Engineer: Which surface of the target does the binder cover?

Analyst: A largely hydrophobic patch, edged with charged residues, formed by two helices and a neighbouring loop of a STAS domain-containing protein from Trebonia sp. Every structure and binding outcome here is computed rather than measured.

Engineer: The target sequence is: MNTDPPSTGSDSLAFSVSREAGYAVLSVAGNIDTGTEQRFRDALASVLAHGAPRIVVDLSRVAFMSSAGVGVLMGVRRVLADAGGSLVLASPHGEVAQVLSITGVAEVIPVAASVADAVAALGS

The starting minibinder, 65 residues long, is: MVEFSEENKKARKAYKKIIREYKKAKSEEEFREIFRKIAKGFSPKIKRLLAIAVGVYFYIEALLR

Here is the predicted structure of the unmutated complex.
Amino acid sequence: MNTDPPSTGSDSLAFSVSREAGYAVLSVAGNIDTGTEQRFRDALASVLAHGAPRIVVDLSRVAFMSSAGVGVLMGVRRVLADAGGSLVLASPHGEVAQVLSITGVAEVIPVAASVADAVAALGS
Amino acid sequence: MVEFSEENKKARKAYKKIIREYKKAKSEEEFREIFRKIAKGFSPKIKRLLAIAVGVYFYIEALLR
């Protein structure tokens, strides 16, 4: 099926995945905005499709996250919770951390200061 | 979380109030006036963050329908 790009030109948004026994770490670099939101969604969907029950999203190199990006995280949280898994965010900072606080998202998706702390916070 | 500054705590309260009033609003114009009124007095940065936060609410509501 033909799919046109949704709107704006893309900025550099990069992902890497580290898979461990029982969890995966998705590391994100760049801005998550309306032009890159679909790529962020697709990356998380791929991690979910590989069956990881517990996911850490490393936000240490993310300077901006749009409303849609936060929405993607909430959707992934819901999917994981329904399946008995969990989602933890590592190292949000700056305006990203402030939005997570203002919205109350940080009260429902655990936030850790580092990937190591996020891994320790994953539920069994 | 890095910290819970007084400004962030006020912004979270403002966010919750905006959402409560949004549920009562009957038009886009009414909603824009609610946002403008409640966000008055915050710095331009916090107003921008509030706008993003309201967008999060709409996105999540659309996703959950």
């Amino acid at each position: 099926m033909n799919t046109d790009p949704p709107s704006t030109g893309s900025d550099s948004l990069a992902f890497s995945v580290s898979r461990e026994a029982g969890y995966a770490v998705l590391s994100v670099a760049g801005n998550i905005d309306t032009g890159t939101e679909q790529r962020f969604r697709d990356a998380l969907a791929s991690v979910l499709a590989h069956g990881a029950p517990r996911i850490v999203v490393d936000l240490s190199r993310v300077a901006f996250m749009s409303s849609a990006g936060v929405g993607v995280l909430m959707g992934v949280r819901r999917v994981l919770a329904d399946a008995g898994g969990s989602l933890v965010l590592a190292s949000p900072h700056g305006e990203v951390a402030q939005v997570l606080s203002i919205t109350g998202v940080a009260e429902v998706i655990p936030v850790a200061a580092s990937v190591a702390d996020a891994v320790a916070a994953l539920g069994s | 979380m890095v910290e819970f500054s007084e400004e962030n705590k006020k912004a979270r309260k403002a966010y919750k109030k905006i959402i409560r009033e949004y549920k009562k609003a009957k038009s886009e114009e009414e909603f824009r006036e609610i946002f403008r009124k409640i966000a008055k007095g915050f710095s331009p940065k916090i107003k921008r963050l509030l706008a993003i936060a309201v967008g999060v609410y709409f996105y999540i509501e659309a996703l959950l329908r």

The first step is R48->K with L50->R, in binder helix 3. R48 forms a salt bridge with target E95, and L50 grazes target I102. True or false: this variant would outperform the starting design.

Analyst: False, it is predicted to do far worse, and no reliable pose emerges. Lysine may bridge less well, or the charge replacing leucine may disturb the binder's fold.

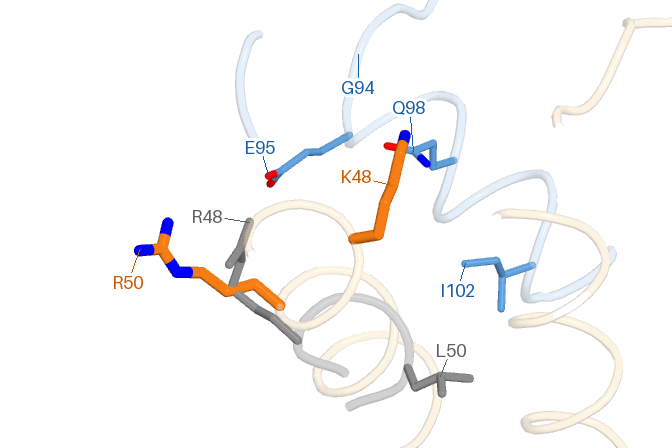
R48->K and L50->R overlaid on the earlier pose near target E95 and I102, with old side chains gray, new ones orange and target residues blue. Each close-up shows one of several predicted models, with close polar atoms joined by dashes; the description keeps to bonds found in a majority of the models.

Engineer: Y15 in helix 1 rests on target I102 and T103, and I60 in helix 3 on target M74. Would Y15->F with I60->V make the binder better?

Analyst: Probably, yes; predicted binding improves, and this becomes the working design. F15 keeps both contacts, while V60 touches target V70 as well as M74. Dropping the hydroxyl may suit this greasy patch, or the smaller valine may fit better.

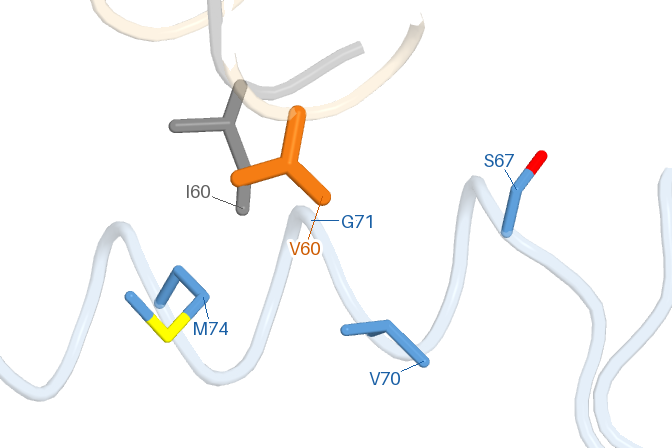
I60->V beside target V70 and M74.

Engineer: M1, in the binder's opening loop, lies against target P110, V111 and A112, and N8 in helix 1 hydrogen-bonds to target Q98. What is your verdict on M1->V with N8->H: help, hindrance or neither?

Analyst: A large predicted hindrance, leaving no trustworthy placement. Valine may lack methionine's reach, or histidine may fit poorly beside Q98.

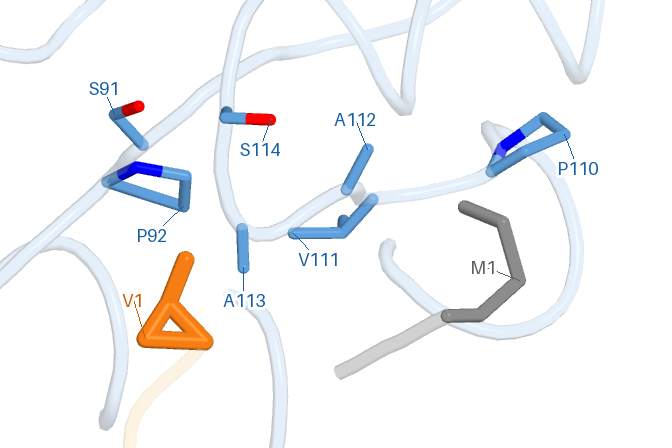
M1->V overlaid on the earlier pose near target P110, V111 and A112.

Engineer: In helix 3, Y59 touches target S67 and A68, while L64 touches target M74 and has a backbone hydrogen bond with target R78. Imagine Y59->E with L64->N. How would affinity compare?

Analyst: Higher predicted affinity, so both mutations are kept. E59 retains the same partners, N64 hydrogen-bonds to R78, and binder L63 now covers M74. Polar side chains may suit this edge of the interface, though neither mutation can be credited alone.

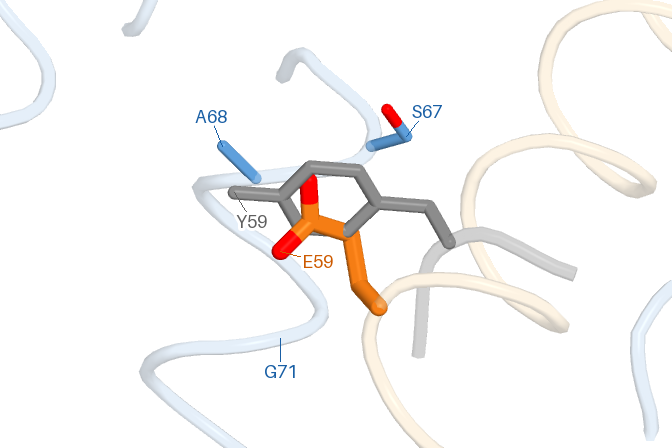
Y59->E beside target S67 and A68.

Engineer: A11 in helix 1 meets target I102, and I52 in helix 3 sits against target F64 and V99. Does a variant with A11->M and I52->T hold on more tightly?

Analyst: Seemingly not; its modelled grip loosens sharply. M11 still meets I102, but T52 trades F64 for target S67, and binder R12 shifts its hydrogen bonding along the target backbone. Threonine may be too polar here, or methionine may crowd helix 1.

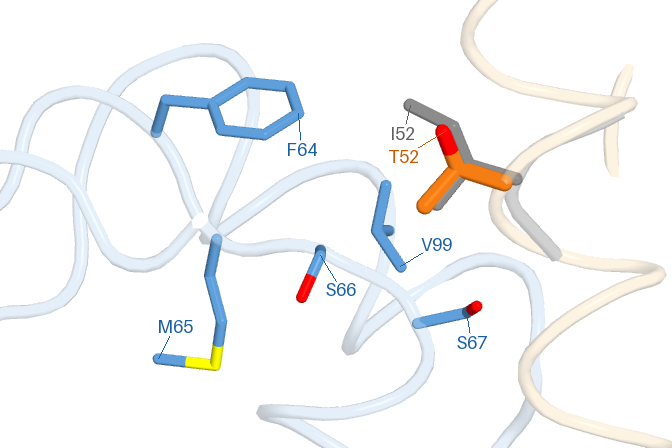
I52->T near target F64, S67 and V99.

Engineer: Next come F4->S and R12->Y. Loop residue F4 touches target S101. R12 in helix 1 leans on target I102, hydrogen-bonds to the backbone there and at T103, and pairs with target E107. True or false: this would outperform the working design.

Analyst: False, it is expected to underperform badly, with no dependable pose. Tyrosine cannot reproduce arginine's salt bridge, and serine gives up a large nonpolar surface; either could matter.

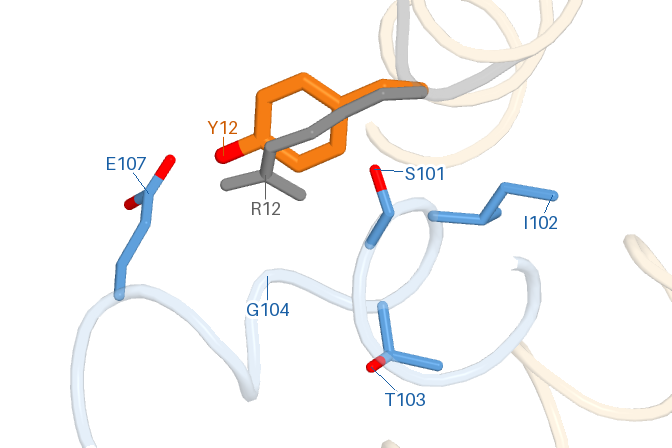
R12->Y with target I102, T103 and E107.

Engineer: E59 lies on target S67 and A68, and V60 on target M74. Would E59->R with V60->Y improve the binder?

Analyst: Probably not; the prediction looks much worse. R59 only brushes S67, Y60 meets target G71, and both position 60 and binder L63 lose M74. The bulky ring may prop this end of helix 3 away, though the charge reversal could contribute.

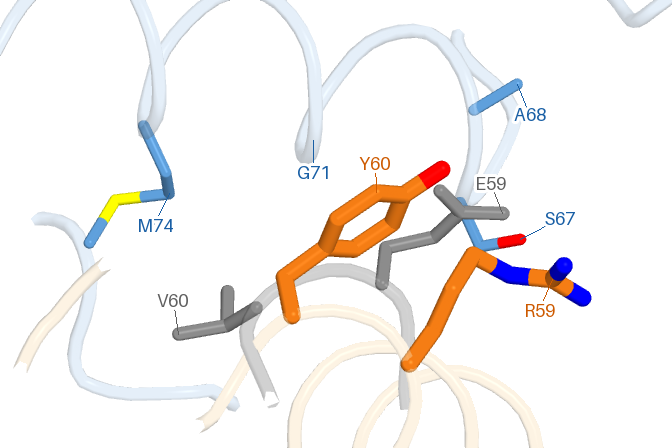
E59->R and V60->Y near target S67, G71 and M74.

Engineer: R12 has its polar links around target I102 and E107, and L49 in helix 3 contacts target E95, Q98 and I102. Is R12->L with L49->I a help, a hindrance or neither?

Analyst: A major hindrance to predicted binding. L12 still touches I102 but makes no hydrogen bonds or salt bridge. I49 loses I102, and binder K45 loses its hydrogen bond to Q98. Both mutations plausibly loosen the clasp around I102.

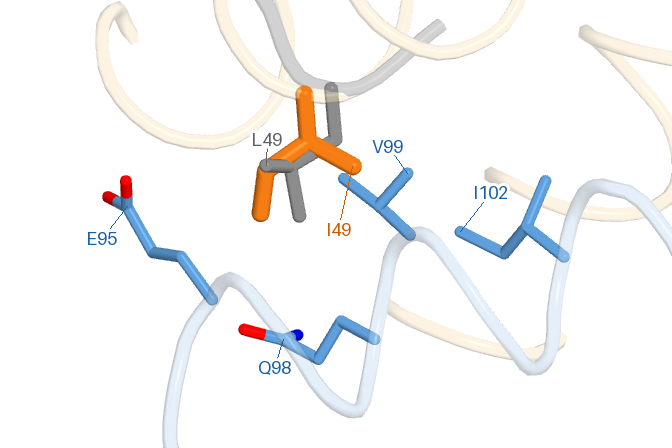
L49->I among target E95, Q98 and I102.

Engineer: G55 in helix 3 skims target S67, while E59 contacts that residue and target A68. Imagine G55->P with E59->K. Where would affinity stand?

Analyst: Far lower, as computed. P55 still only skims S67, K59 swaps A68 for target G71, and binder I52 and N64 lose target V99 and R78 respectively. Proline lacks the backbone hydrogen a helix needs, so distortion is a likely cause, with lysine's share unknown.

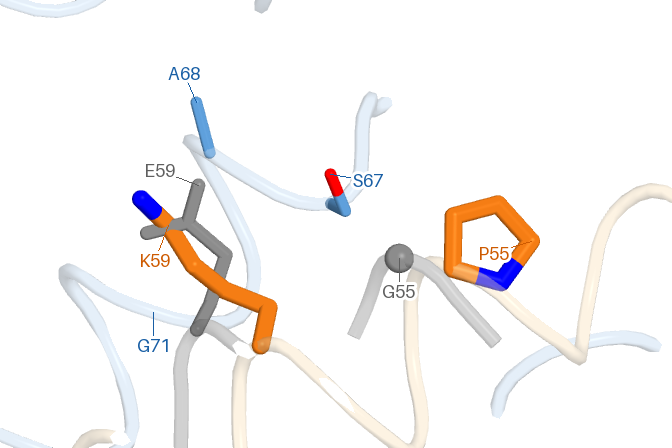
E59->K and G55->P near target S67, A68 and G71.

Engineer: I52 nestles against target F64 and V99. Does I52->Y alone give a tighter hold?

Analyst: Seemingly not; the predicted grip loosens. Y52 instead touches target S66 and hydrogen-bonds to the backbone of target M65 and S67, while the end of helix 3 loses its bonds to target R78. New hydrogen bonds apparently do not repay the lost hydrophobic fit.

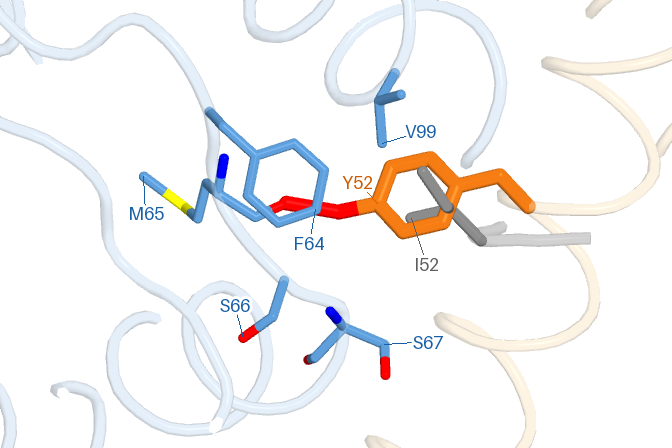
I52->Y with target F64, M65, S66, S67 and V99.

Engineer: F15 covers target I102 and T103. True or false: F15->L would outperform the working design.

Analyst: False, it falls far behind in the prediction. L15 reaches only I102, and binder R12 loses its hydrogen bonds to the backbone of both residues. The ring seems to span the pair and help seat the nearby arginine, so being hydrophobic is not enough.

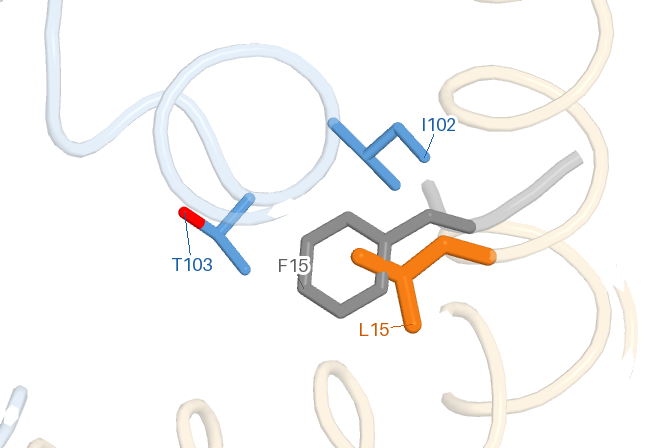
F15->L beside target I102 and T103.

Engineer: N64, near the end of helix 3, hydrogen-bonds to target R78. Would N64->D make the binder better?

Analyst: Probably not; predicted binding looks about the same, so N64 stays. D64 forms a salt bridge with R78, but the cost of stripping water from the charges may cancel their attraction.

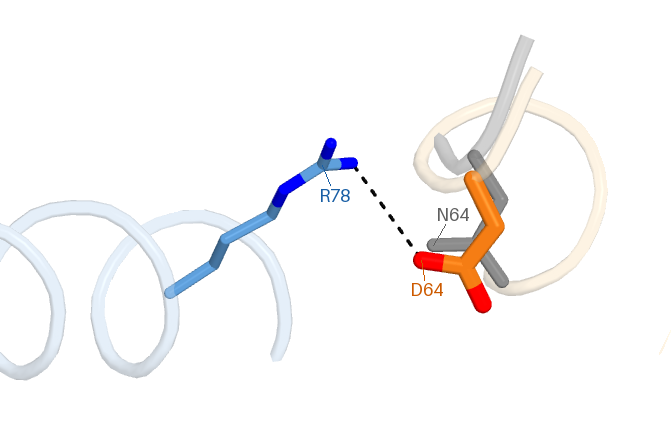
N64->D beside target R78.

Engineer: F15 spans target I102 and T103. L63 in helix 3 lies on target M74 and G75, with a backbone hydrogen bond to target R78. Your verdict on F15->T with L63->Q?

Analyst: A severe hindrance, as modelled. T15 scarcely reaches I102, and Q63 exchanges leucine's contacts for a hydrogen bond to the backbone of target G71. Both helices give up nonpolar contact, which likely explains the drop.

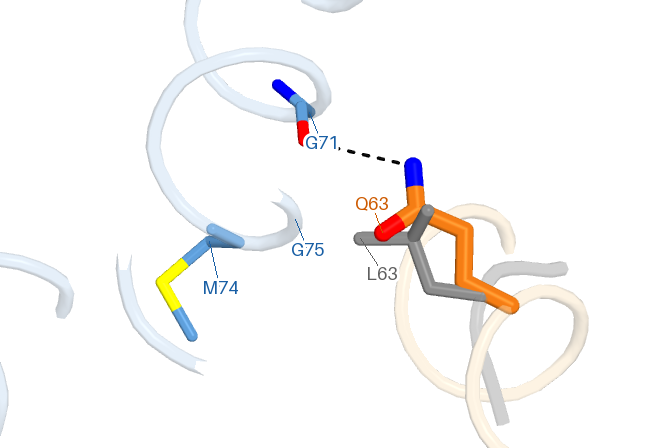
L63->Q near target G71, M74 and G75.

Engineer: N8 hydrogen-bonds to target Q98. Imagine a version differing only by N8->I. How would its affinity compare?

Analyst: Higher in the prediction, and I8 joins the working design. It lies against both Q98 and target I102, and binder F4 also gains contact with Q98. Extending the hydrophobic cluster around I102 appears to be worth more than the hydrogen bond.

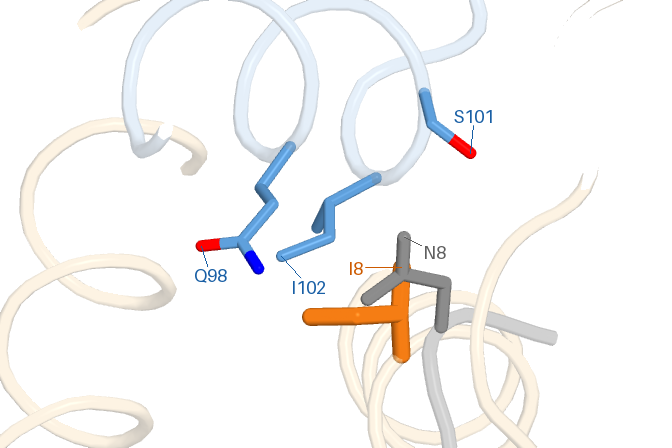
N8->I with target Q98, S101 and I102.

Engineer: R12 now bonds to the backbone of target S101 and I102 and still pairs with target E107. I52 touches target F64, S67 and V99. Does R12->F with I52->L hold on more tightly?

Analyst: Seemingly not; its computed grip is much looser. F12 keeps only nonpolar contact with I102. L52 retains F64 and V99, but binder A11 loses I102, and binder K45 and L49 no longer rest on target E95. Losing arginine's polar links may be responsible, as may leucine's different branching.

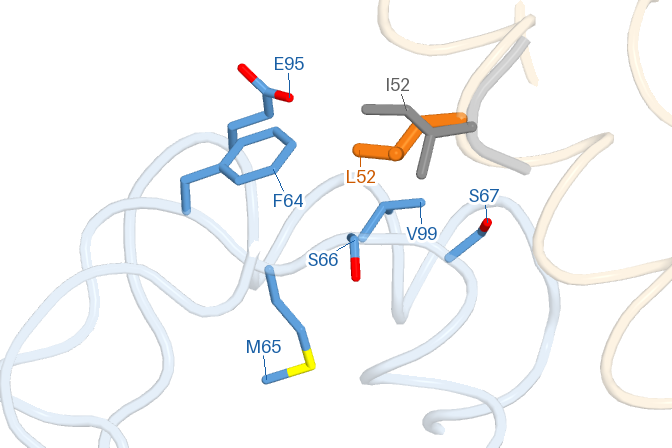
I52->L near target F64, S66 and V99.

Engineer: The next step pairs R12->L with K45->I. R12 has those same partners, and K45 in helix 3 lies against target E95. True or false: this would beat the working design.

Analyst: False, it is predicted to be far weaker, and no convincing complex forms. Removing positive charges near target E95 and E107 may spoil the electrostatic match.

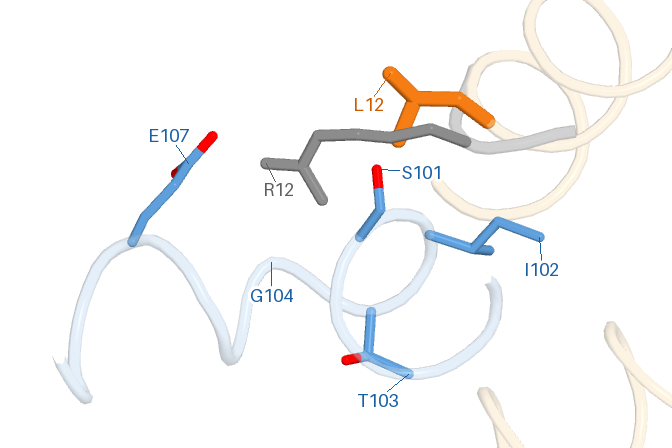
R12->L with target S101, I102 and E107.

Engineer: In the opening loop, V2 has no lasting target contact, while F4 touches target A97, Q98 and S101. Would V2->L with F4->M make the binder better?

Analyst: Probably, yes; modelled binding improves, and both are carried forward. L2 reaches target A97 and V111, while M4 keeps only S101. The longer leucine may fasten the loop, with flexible methionine making room, but their effects are not separated.

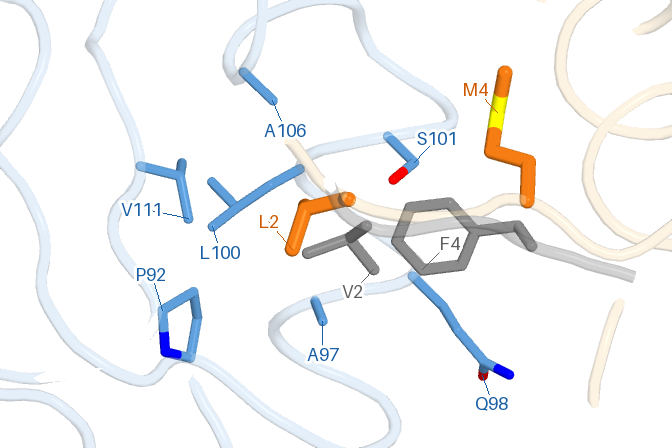
F4->M and V2->L near target A97, S101 and V111.

Engineer: K45 now touches target E95 and hydrogen-bonds to target Q98, while F58, also in helix 3, makes no consistent target contact. Is K45->R with F58->L a help, a hindrance or neither?

Analyst: Neither, really, by the prediction, so the working design stands. R45 keeps the bond to Q98, though it no longer rests on E95, and L58 stays off the interface. Either long, positive side chain seems serviceable at position 45.

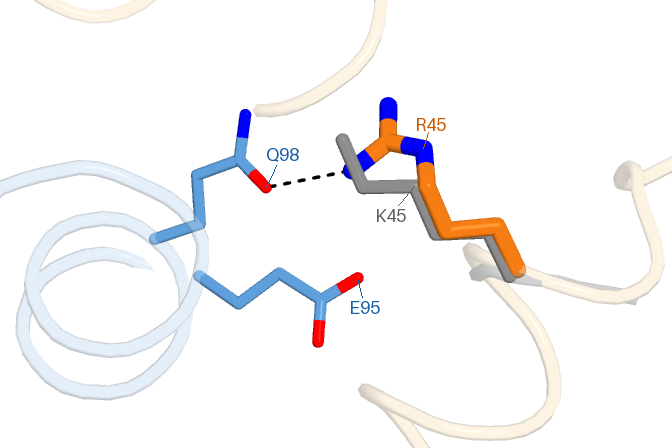
K45->R beside target E95 and Q98.

Engineer: Which design comes out best overall?

Analyst: The one carrying V2->L, F4->M, N8->I, Y15->F, Y59->E, I60->V and L64->N. It has a confidently modelled interface and is predicted to bind far better than the start. Its sequence is: MLEMSEEIKKARKAFKKIIREYKKAKSEEEFREIFRKIAKGFSPKIKRLLAIAVGVYFEVEALNR

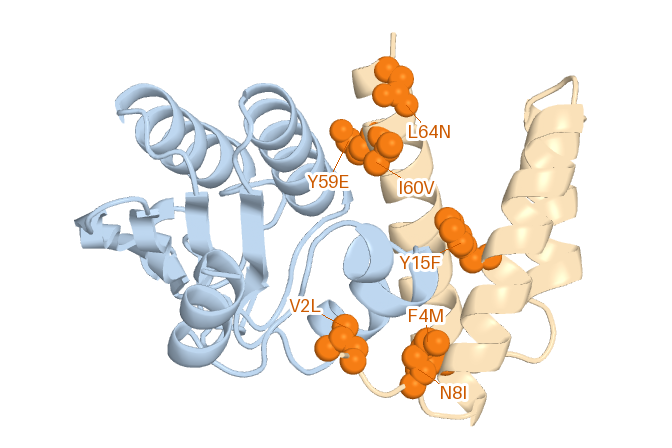
The whole final complex, with the target pale blue, the binder pale orange and side chains that differ from the start as orange spheres.

Engineer: What does this target want from a binder?

Analyst: The predictions favor a hydrophobic collar around target I102, built from binder I8, A11, F15 and L49, with an aromatic ring at 15. They also favor keeping binder R12: every variant replacing it fares far worse, although each carries a second mutation, and the final model shows R12 only resting against I102.

Along helix 3, they favor I52 against target F64 and V99, V56 against target V70, and V60 and L63 over target M74. At the edges, binder K45 and R48 supply positive charge near target E95, E59 lies by target S67, and either asparagine or aspartate at 64 suits target R78. In the loop, nonpolar L2 and M4 cover target A97, V111 and S101.

They argue against shrinking F15 or putting tyrosine at 52. Less certainly, since these come in paired mutations, they discourage bulk at 11 or 60, proline at 55, positive charge at 50 or 59, and polar side chains at 52 or 63.